# Designing a minibinder for ribosomal protein uS11

An exposed protein sheet poses a mixed chemical problem. Its aromatic and aliphatic side chains offer surface to bury, but the polar groups among them give up water at a cost unless they find new partners. Here that surface belongs to small ribosomal subunit protein uS11 from Cereibacter sphaeroides, and the binder is a 94-residue miniprotein. Every structure and binding outcome below is computed, not measured.

Target sequence: MARDKTRMKRKERKNIAAGVAHVNSSFNNTKILISDVQGNAISWSSAGTMGFKGSRKSTPYAAQMAAEDAAKKAQDHGMKTIEVEVQGPGSGRESALRALAAAGLNITSIRDVTPMAHNGCRPPKRRRV

Starting binder: EEYYSPNGDYKLSPAFIEGKNKKGEEVPFLILFQYDKKGKNHLRLYVNGSTEPLKEFTQPSPKKITKKELEKEFEKMFKKYKKEIKKEIKKVLQ

Folding the sequences together gives this model.
Amino acid sequence: MARDKTRMKRKERKNIAAGVAHVNSSFNNTKILISDVQGNAISWSSAGTMGFKGSRKSTPYAAQMAAEDAAKKAQDHGMKTIEVEVQGPGSGRESALRALAAAGLNITSIRDVTPMAHNGCRPPKRRRV
Amino acid sequence: EEYYSPNGDYKLSPAFIEGKNKKGEEVPFLILFQYDKKGKNHLRLYVNGSTEPLKEFTQPSPKKITKKELEKEFEKMFKKYKKEIKKEIKKVLQ
């Protein structure tokens, strides 16, 4: 009856116009997080969440798909403007940045935060169980 | 290095973790640390692109904190809850 027409078409919209995109691009994978200005996760994707496996995760195309997915989800929450923090030297980082812009998000700044200045510094260890 | 949001509440850069389940499928995880202005630290674990935390830990923190102090708080909180985080990841990877 009336219930199924559904206010369900209406997702929880948070009307979050500005946020931060974190692009982590390693040689093996590209990962995207879009957060609001308070740091809450709004959307995140990776080559893995898009279904790519093995060496296909390290491709520019996989990075493009992950960034596009994250951007679309953020735009569903009303996001229009992002600052971008980029980490890592992977081949997918430019494809991810282009995909974020092509989705229609206004990029106000891009900051490279790659922590390679100290060779003794390691990224946080991966958890594998 | 400096991993926090420039736009408000401080947060550290996300930790992206990849595990493998028994079927050999890769399962992505996200660990996000956030300090809110109300003096609380949040450590959240996410899986498979979900924005609803699989697990969340919250504890008090000073209402005013430097970036360096915040990094120390994250490391302490992560060390404190590391075993539970591993347990939750293991559950997913079964």

Each mutant is made from the reference, the best design so far, and compared with it. Residues belong to the binder unless identified as the target's.

## K11Y/K20T/G49Q/K86E

K11 hydrogen-bonds to target H22 and touches target G39, loop residue G49 grazes target W44 and T49, and K20 and K86 lack steady target contacts. What does replacing all four do?

The mutant ranks higher and becomes the reference. In a shifted pose, Q49 hydrogen-bonds to the target's W44 backbone and D69 and rests against its T49. The other new residues make no steady contact, so the glutamine amide is a plausible contributor, though it is not tested alone.

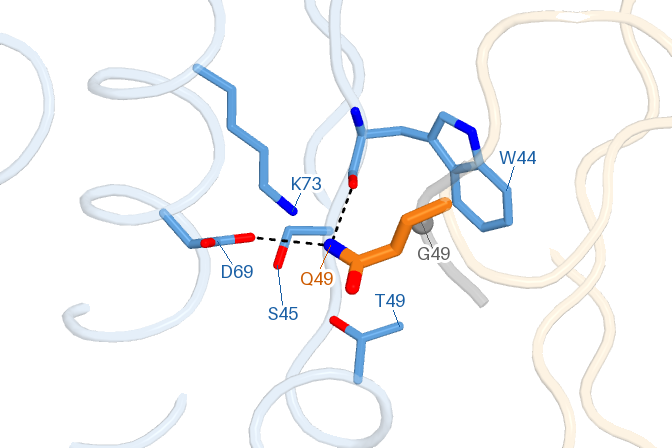
G49Q is shown with the old residue in gray, the new one in orange, and target W44, T49 and D69 in blue. Only one of the repeated predictions is pictured each time, with dashes for its possible hydrogen bonds; only those that persist from model to model count as bonds in the text.

## S13Q/Q49G

S13, in the first strand, has no lasting target partner, while Q49 bonds to target W44 and D69. How do glutamine at 13 and glycine at 49 fare?

The pair is predicted to be neutral, and the reference stays. The bonds from position 49 vanish, but the binder moves and Q13 meets target P115 and M116, bonding to the latter's backbone. Gains may offset losses.

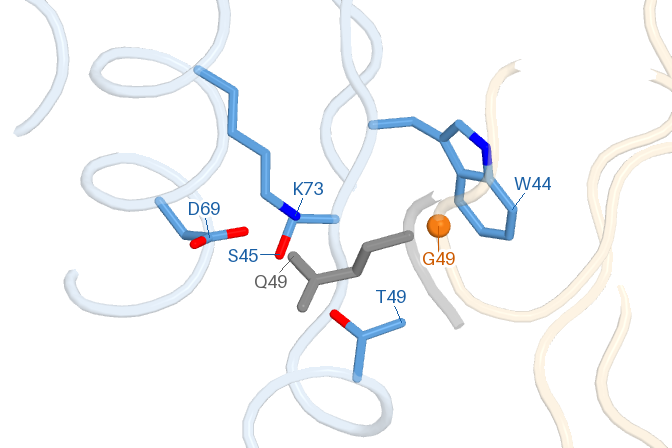
Q49G appears beside target W44, T49 and D69.

## N7K/I17S/L30F/Q49D

N7 brushes target V37, strand residues I17 and L30 lie against target P123 and W44 respectively, and Q49 bonds to target W44 and D69. What follows from changing them together?

The mutant ranks far lower. F30 reaches target L33, A41 and W44, and S17 bonds to the target's C121 backbone, but D49 loses glutamine's bonds and E18 loses its salt bridge to target K57. Aspartate may be too short, and repelled by target D69, although the other replacements could share the blame.

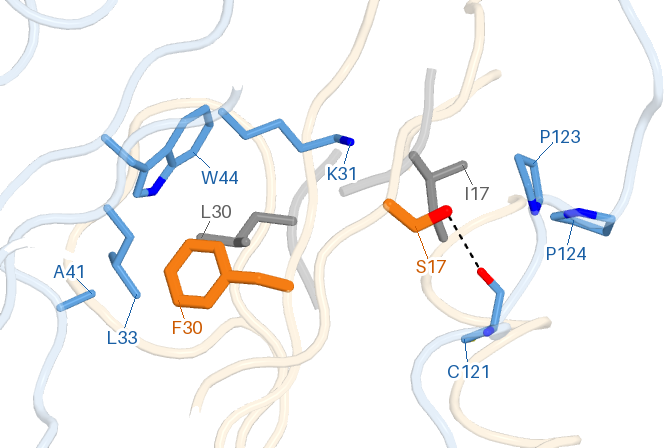
L30F and I17S are shown with target L33, A41, W44, C121 and P123.

## F33Y/F78Y

Neither F33 in the second strand nor F78 in the helix steadily touches the target. Does adding a hydroxyl to each matter?

The ranking hardly changes, so the reference is kept. Y78 settles against target H118 and C121 while Q34 leaves target G39, a rearrangement with no evident net benefit.

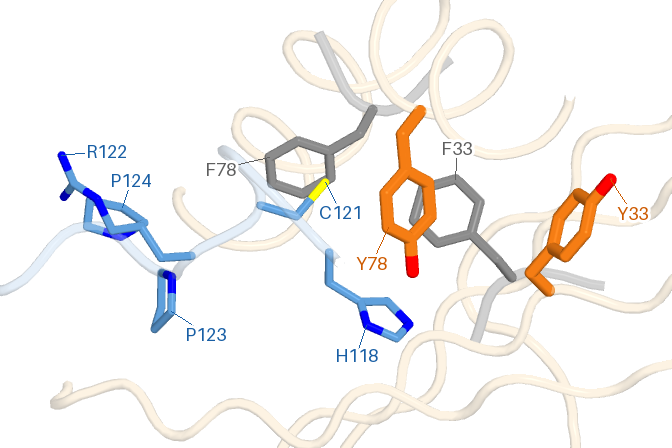
F78Y and F33Y are drawn with target H118, C121 and P123.

## Y11H/F78G

Y11, in the first strand, and F78 both lack stable target contacts. What happens with a smaller ring at 11 and no side chain at 78?

The mutant is predicted to bind about equally well and is not carried forward. H11 finds no partner, and G78 only skims target G120 and C121. Neither original ring seems essential to the interface.

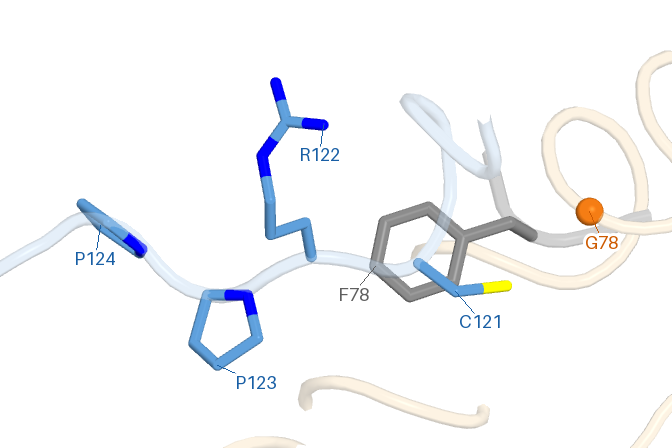
F78G is shown with target C121, R122, P123 and P124.

## Q49I/F74V

Q49 bonds to target W44 and D69, whereas helix residue F74 has no regular target contact. Can branched hydrocarbons stand in for them?

The pair is predicted to be strongly deleterious. No reliable binding arrangement emerges, so new contacts cannot be read. Isoleucine cannot make glutamine's side-chain bonds, but glycine was tolerated alongside S13Q, so awkward branching or disturbed helix packing may also matter.

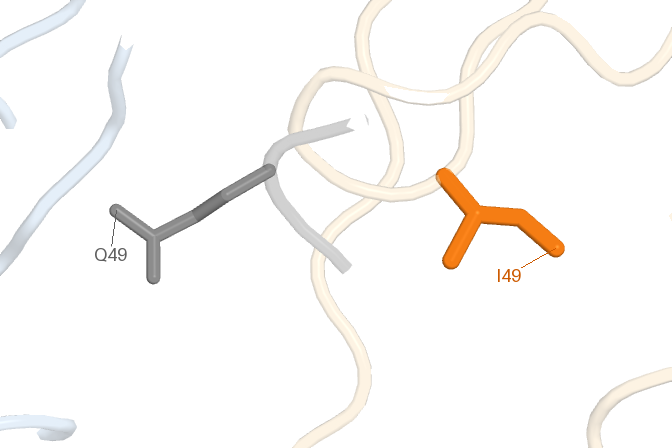
Q49I is shown with the old binder laid onto the new pose and no target residue near enough to draw.

## I31A/L32S

In the second strand, L32 covers target L33 and A41, while I31 has no steady target partner. What comes of shortening both?

This is expected to reduce affinity greatly. S32 merely grazes target G39, and the shifted binder loses the salt bridges from E18 and E26 to target K57. Serine probably covers the nonpolar patch poorly, and alanine may weaken the binder's core.

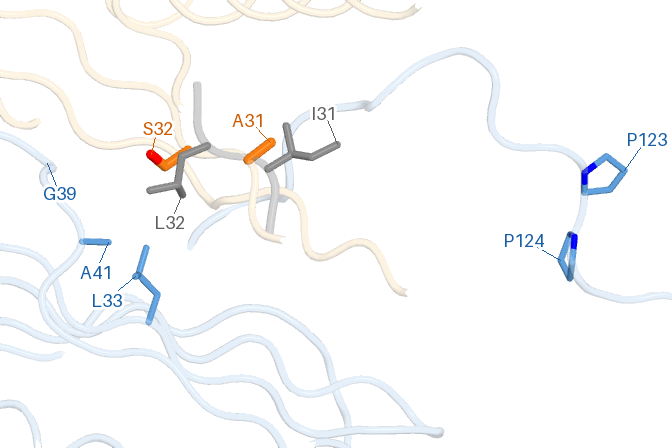
L32S and I31A appear with target L33, G39 and A41.

## E2Y/L30F/Q34F/Q49D

Loop residue E2 has no fixed target contact, L30 touches target W44, Q34 bonds to the target's Q38 backbone, and Q49 bonds to target W44 and D69. How do three aromatics and an acid perform?

The mutant ranks far worse, and its placement on the target is too uncertain to interpret. L30F and Q49D again accompany a large loss, which casts suspicion on both without separating them.

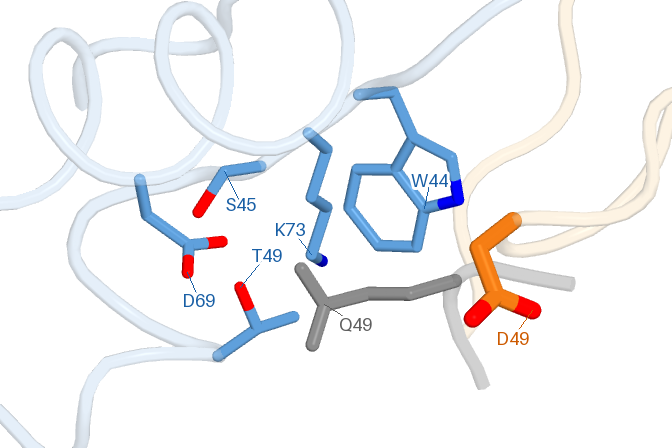
Q49D is drawn with target W44, T49, D69 and K73.

## P6V/A15L

Loop residue P6 and strand residue A15 make no persistent target contact. What is the effect of bulkier aliphatic groups here?

The predicted effect is neutral, leaving the reference in place. V6 meets target V37, but F16 slips off target I32 and L33, and E26 parts from target K57. The shift appears to trade contacts evenly.

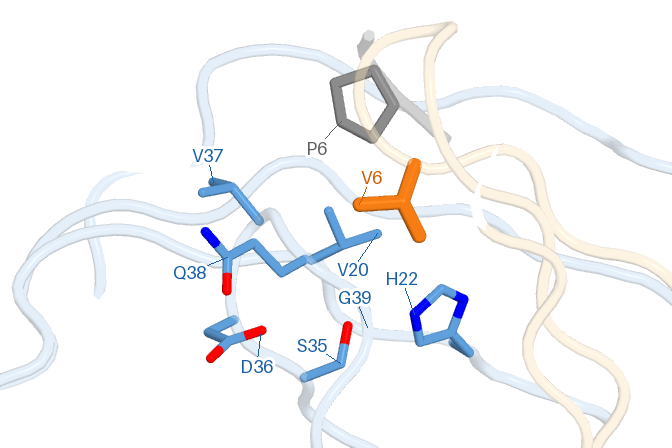
P6V is shown near target V37 and Q38, with the old binder laid onto the new pose.

## G19L/Q34I

G19, in the first strand, has no steady target contact. Q34, in the second, bonds to the target's Q38 backbone and touches its G39. How do hydrophobic replacements compare?

They are predicted to be beneficial, and both enter the reference. I34 gives up the bond but stays against target G39, R44 gains a hydrogen bond to target N40, and L19 has no steady partner. The contacts explain little; either replacement might stabilize its strand.

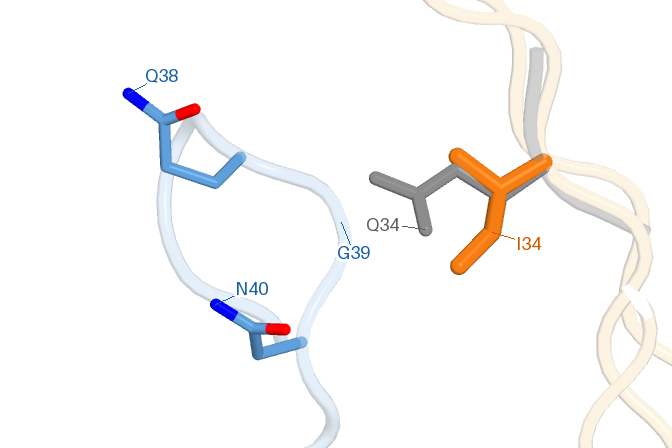
Q34I appears beside target Q38, G39 and N40.

## P28I/E75S

P28, in the second strand, rests on target W44 and T49, while helix residue E75 lacks a lasting contact. What do isoleucine and serine bring?

The mutant is predicted to bind worse. I28 keeps proline's partners and adds target G48, and S75 brushes target G120 and C121. However, F16 loses target I32 and L33, suggesting that a local gain costs packing elsewhere.

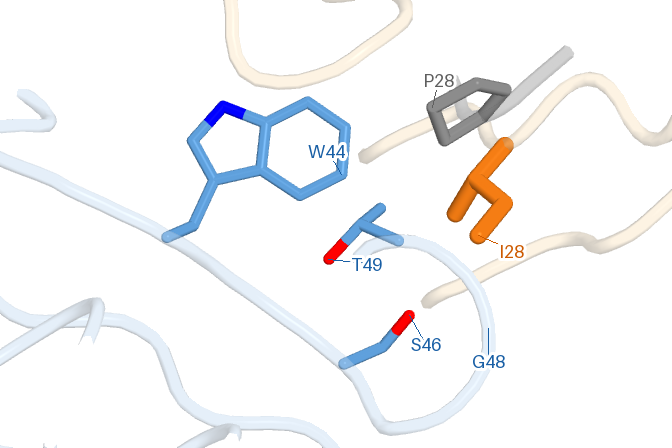
P28I is shown with target W44, G48 and T49.

## L12N/P28N

L12, in the first strand, lies against target H22 and G39, and P28 against target W44 and T49. What if both become asparagine?

This is expected to enhance affinity, and the mutant becomes the reference. N12 hydrogen-bonds to the target's H22, S35 and G39 backbone, while N28 retains proline's contacts. An amide plausibly suits that polar patch better than leucine, though neither replacement is isolated.

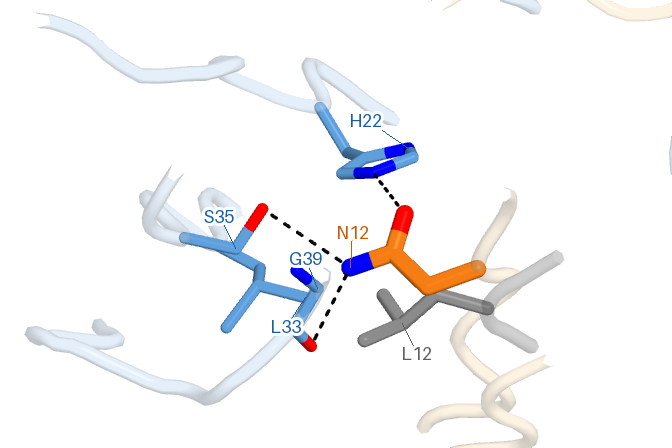
L12N is drawn with target H22, S35 and G39.

## T51E/F78V

Loop residue T51 skims target A41, I42 and S43, and F78 now touches target C121. Does an acid paired with a smaller hydrophobe change the picture?

The mutant ranks about the same and is not adopted. E51 forms a salt bridge with target R13 and a hydrogen bond with target H77, while V78 loses contact. That loss, or the cost of desolvating charges, may cancel the gain.

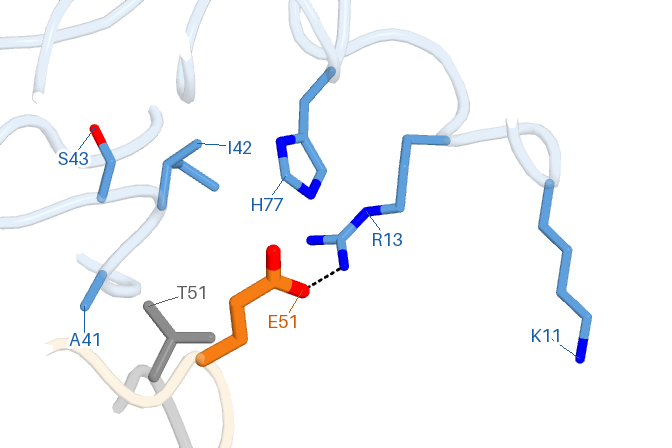
T51E appears with target R13, I42 and H77.

## S50M/E52D

The backbone of S50 bonds to target W44, and E52, in the same loop, has no steady partner. How do methionine and aspartate fare?

The mutant ranks lower. M50 preserves the backbone bond, D52 stays unengaged, and E18 loses a hydrogen bond to target N29. The local contacts do not explain the decline.

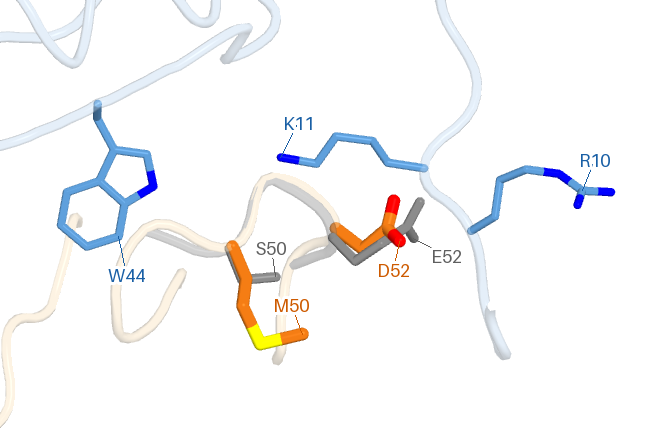
S50M and E52D are shown with target R10, K11 and W44.

## T20Y/N21Y

T20 and N21, in the first strand, have no stable target contacts. What does a pair of tyrosines do?

Predicted binding is much worse. Y20 finds no partner and Y21 only grazes target K57, while N12 loses its bonds to target H22 and S35. The rings may displace the strand without contributing useful packing.

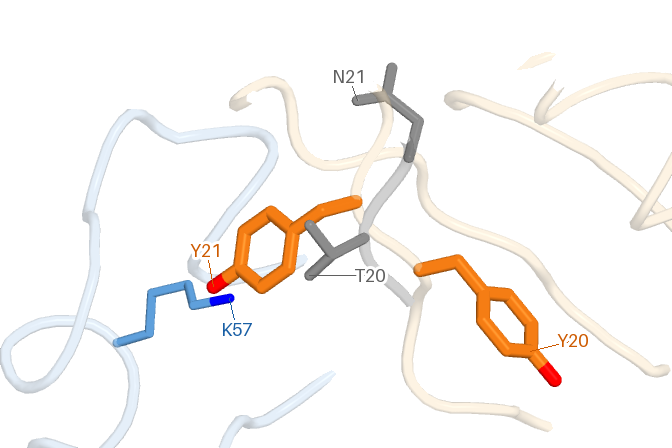
N21Y and T20Y appear with target K57, the old binder laid onto the new pose.

## F33W/I34Y

F33 lacks a steady target contact, and its strand neighbor I34 sits against target G39. What results from enlarging both?

The pair is predicted to be highly deleterious. Y34 bonds to the target's V37 backbone and touches its Q38 and G39, but W33 gains nothing and N12 loses its bonds to target H22 and G39. The bulk probably upsets the neighboring polar fit.

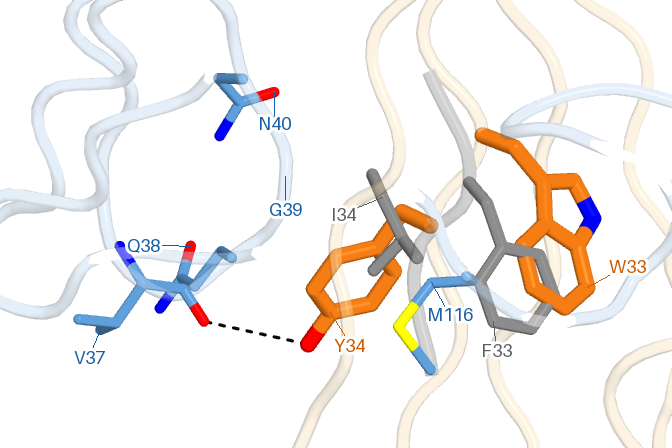
I34Y and F33W are drawn with target V37, Q38 and G39.

## The design carrying K11Y/L12N/G19L/K20T/P28N/Q34I/G49Q/K86E

This reference is the best design overall. It ranks far higher than the start, and its interface is confidently predicted.

Final binder: EEYYSPNGDYYNSPAFIELTNKKGEEVNFLILFIYDKKGKNHLRLYVNQSTEPLKEFTQPSPKKITKKELEKEFEKMFKKYKKEIEKEIKKVLQ

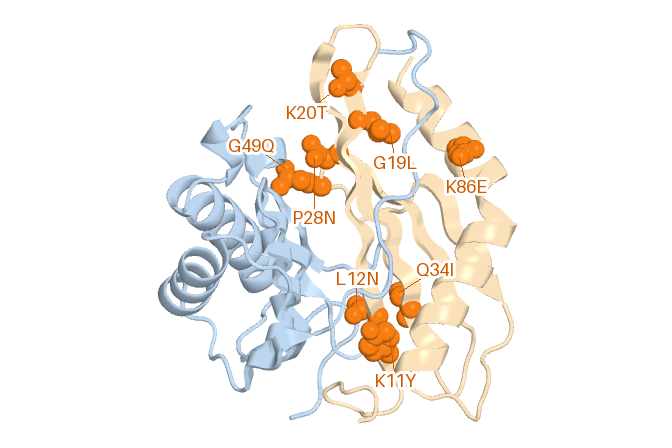
The final complex shows the target in pale blue and the binder in pale orange, with side chains that differ from the start as orange spheres.

The predictions favor a nonpolar center, with F16, L30, L32 and Y46 covering the target's L33, A41 and W44. Around it they favor neutral amides: N12 for the target's H22, S35 and G39, and Q49 for its W44 backbone, S45, T49 and D69. The acids E18 and E26 pair with target K57, and the S50 backbone bonds to target W44. Modestly sized residues appear to suit position 28 (asparagine) and position 34 (isoleucine).

The predictions argue against aspartate or isoleucine at 49, phenylalanine at 30, shortening 31 and 32, and aromatics at 20, 21 or 34, and less strongly against P28I/E75S and S50M/E52D. Each warning comes from combined replacements. Extra peripheral contacts often leave the ranking unchanged, so the safer predicted course is to preserve the central packing and the hydrogen bonds around it.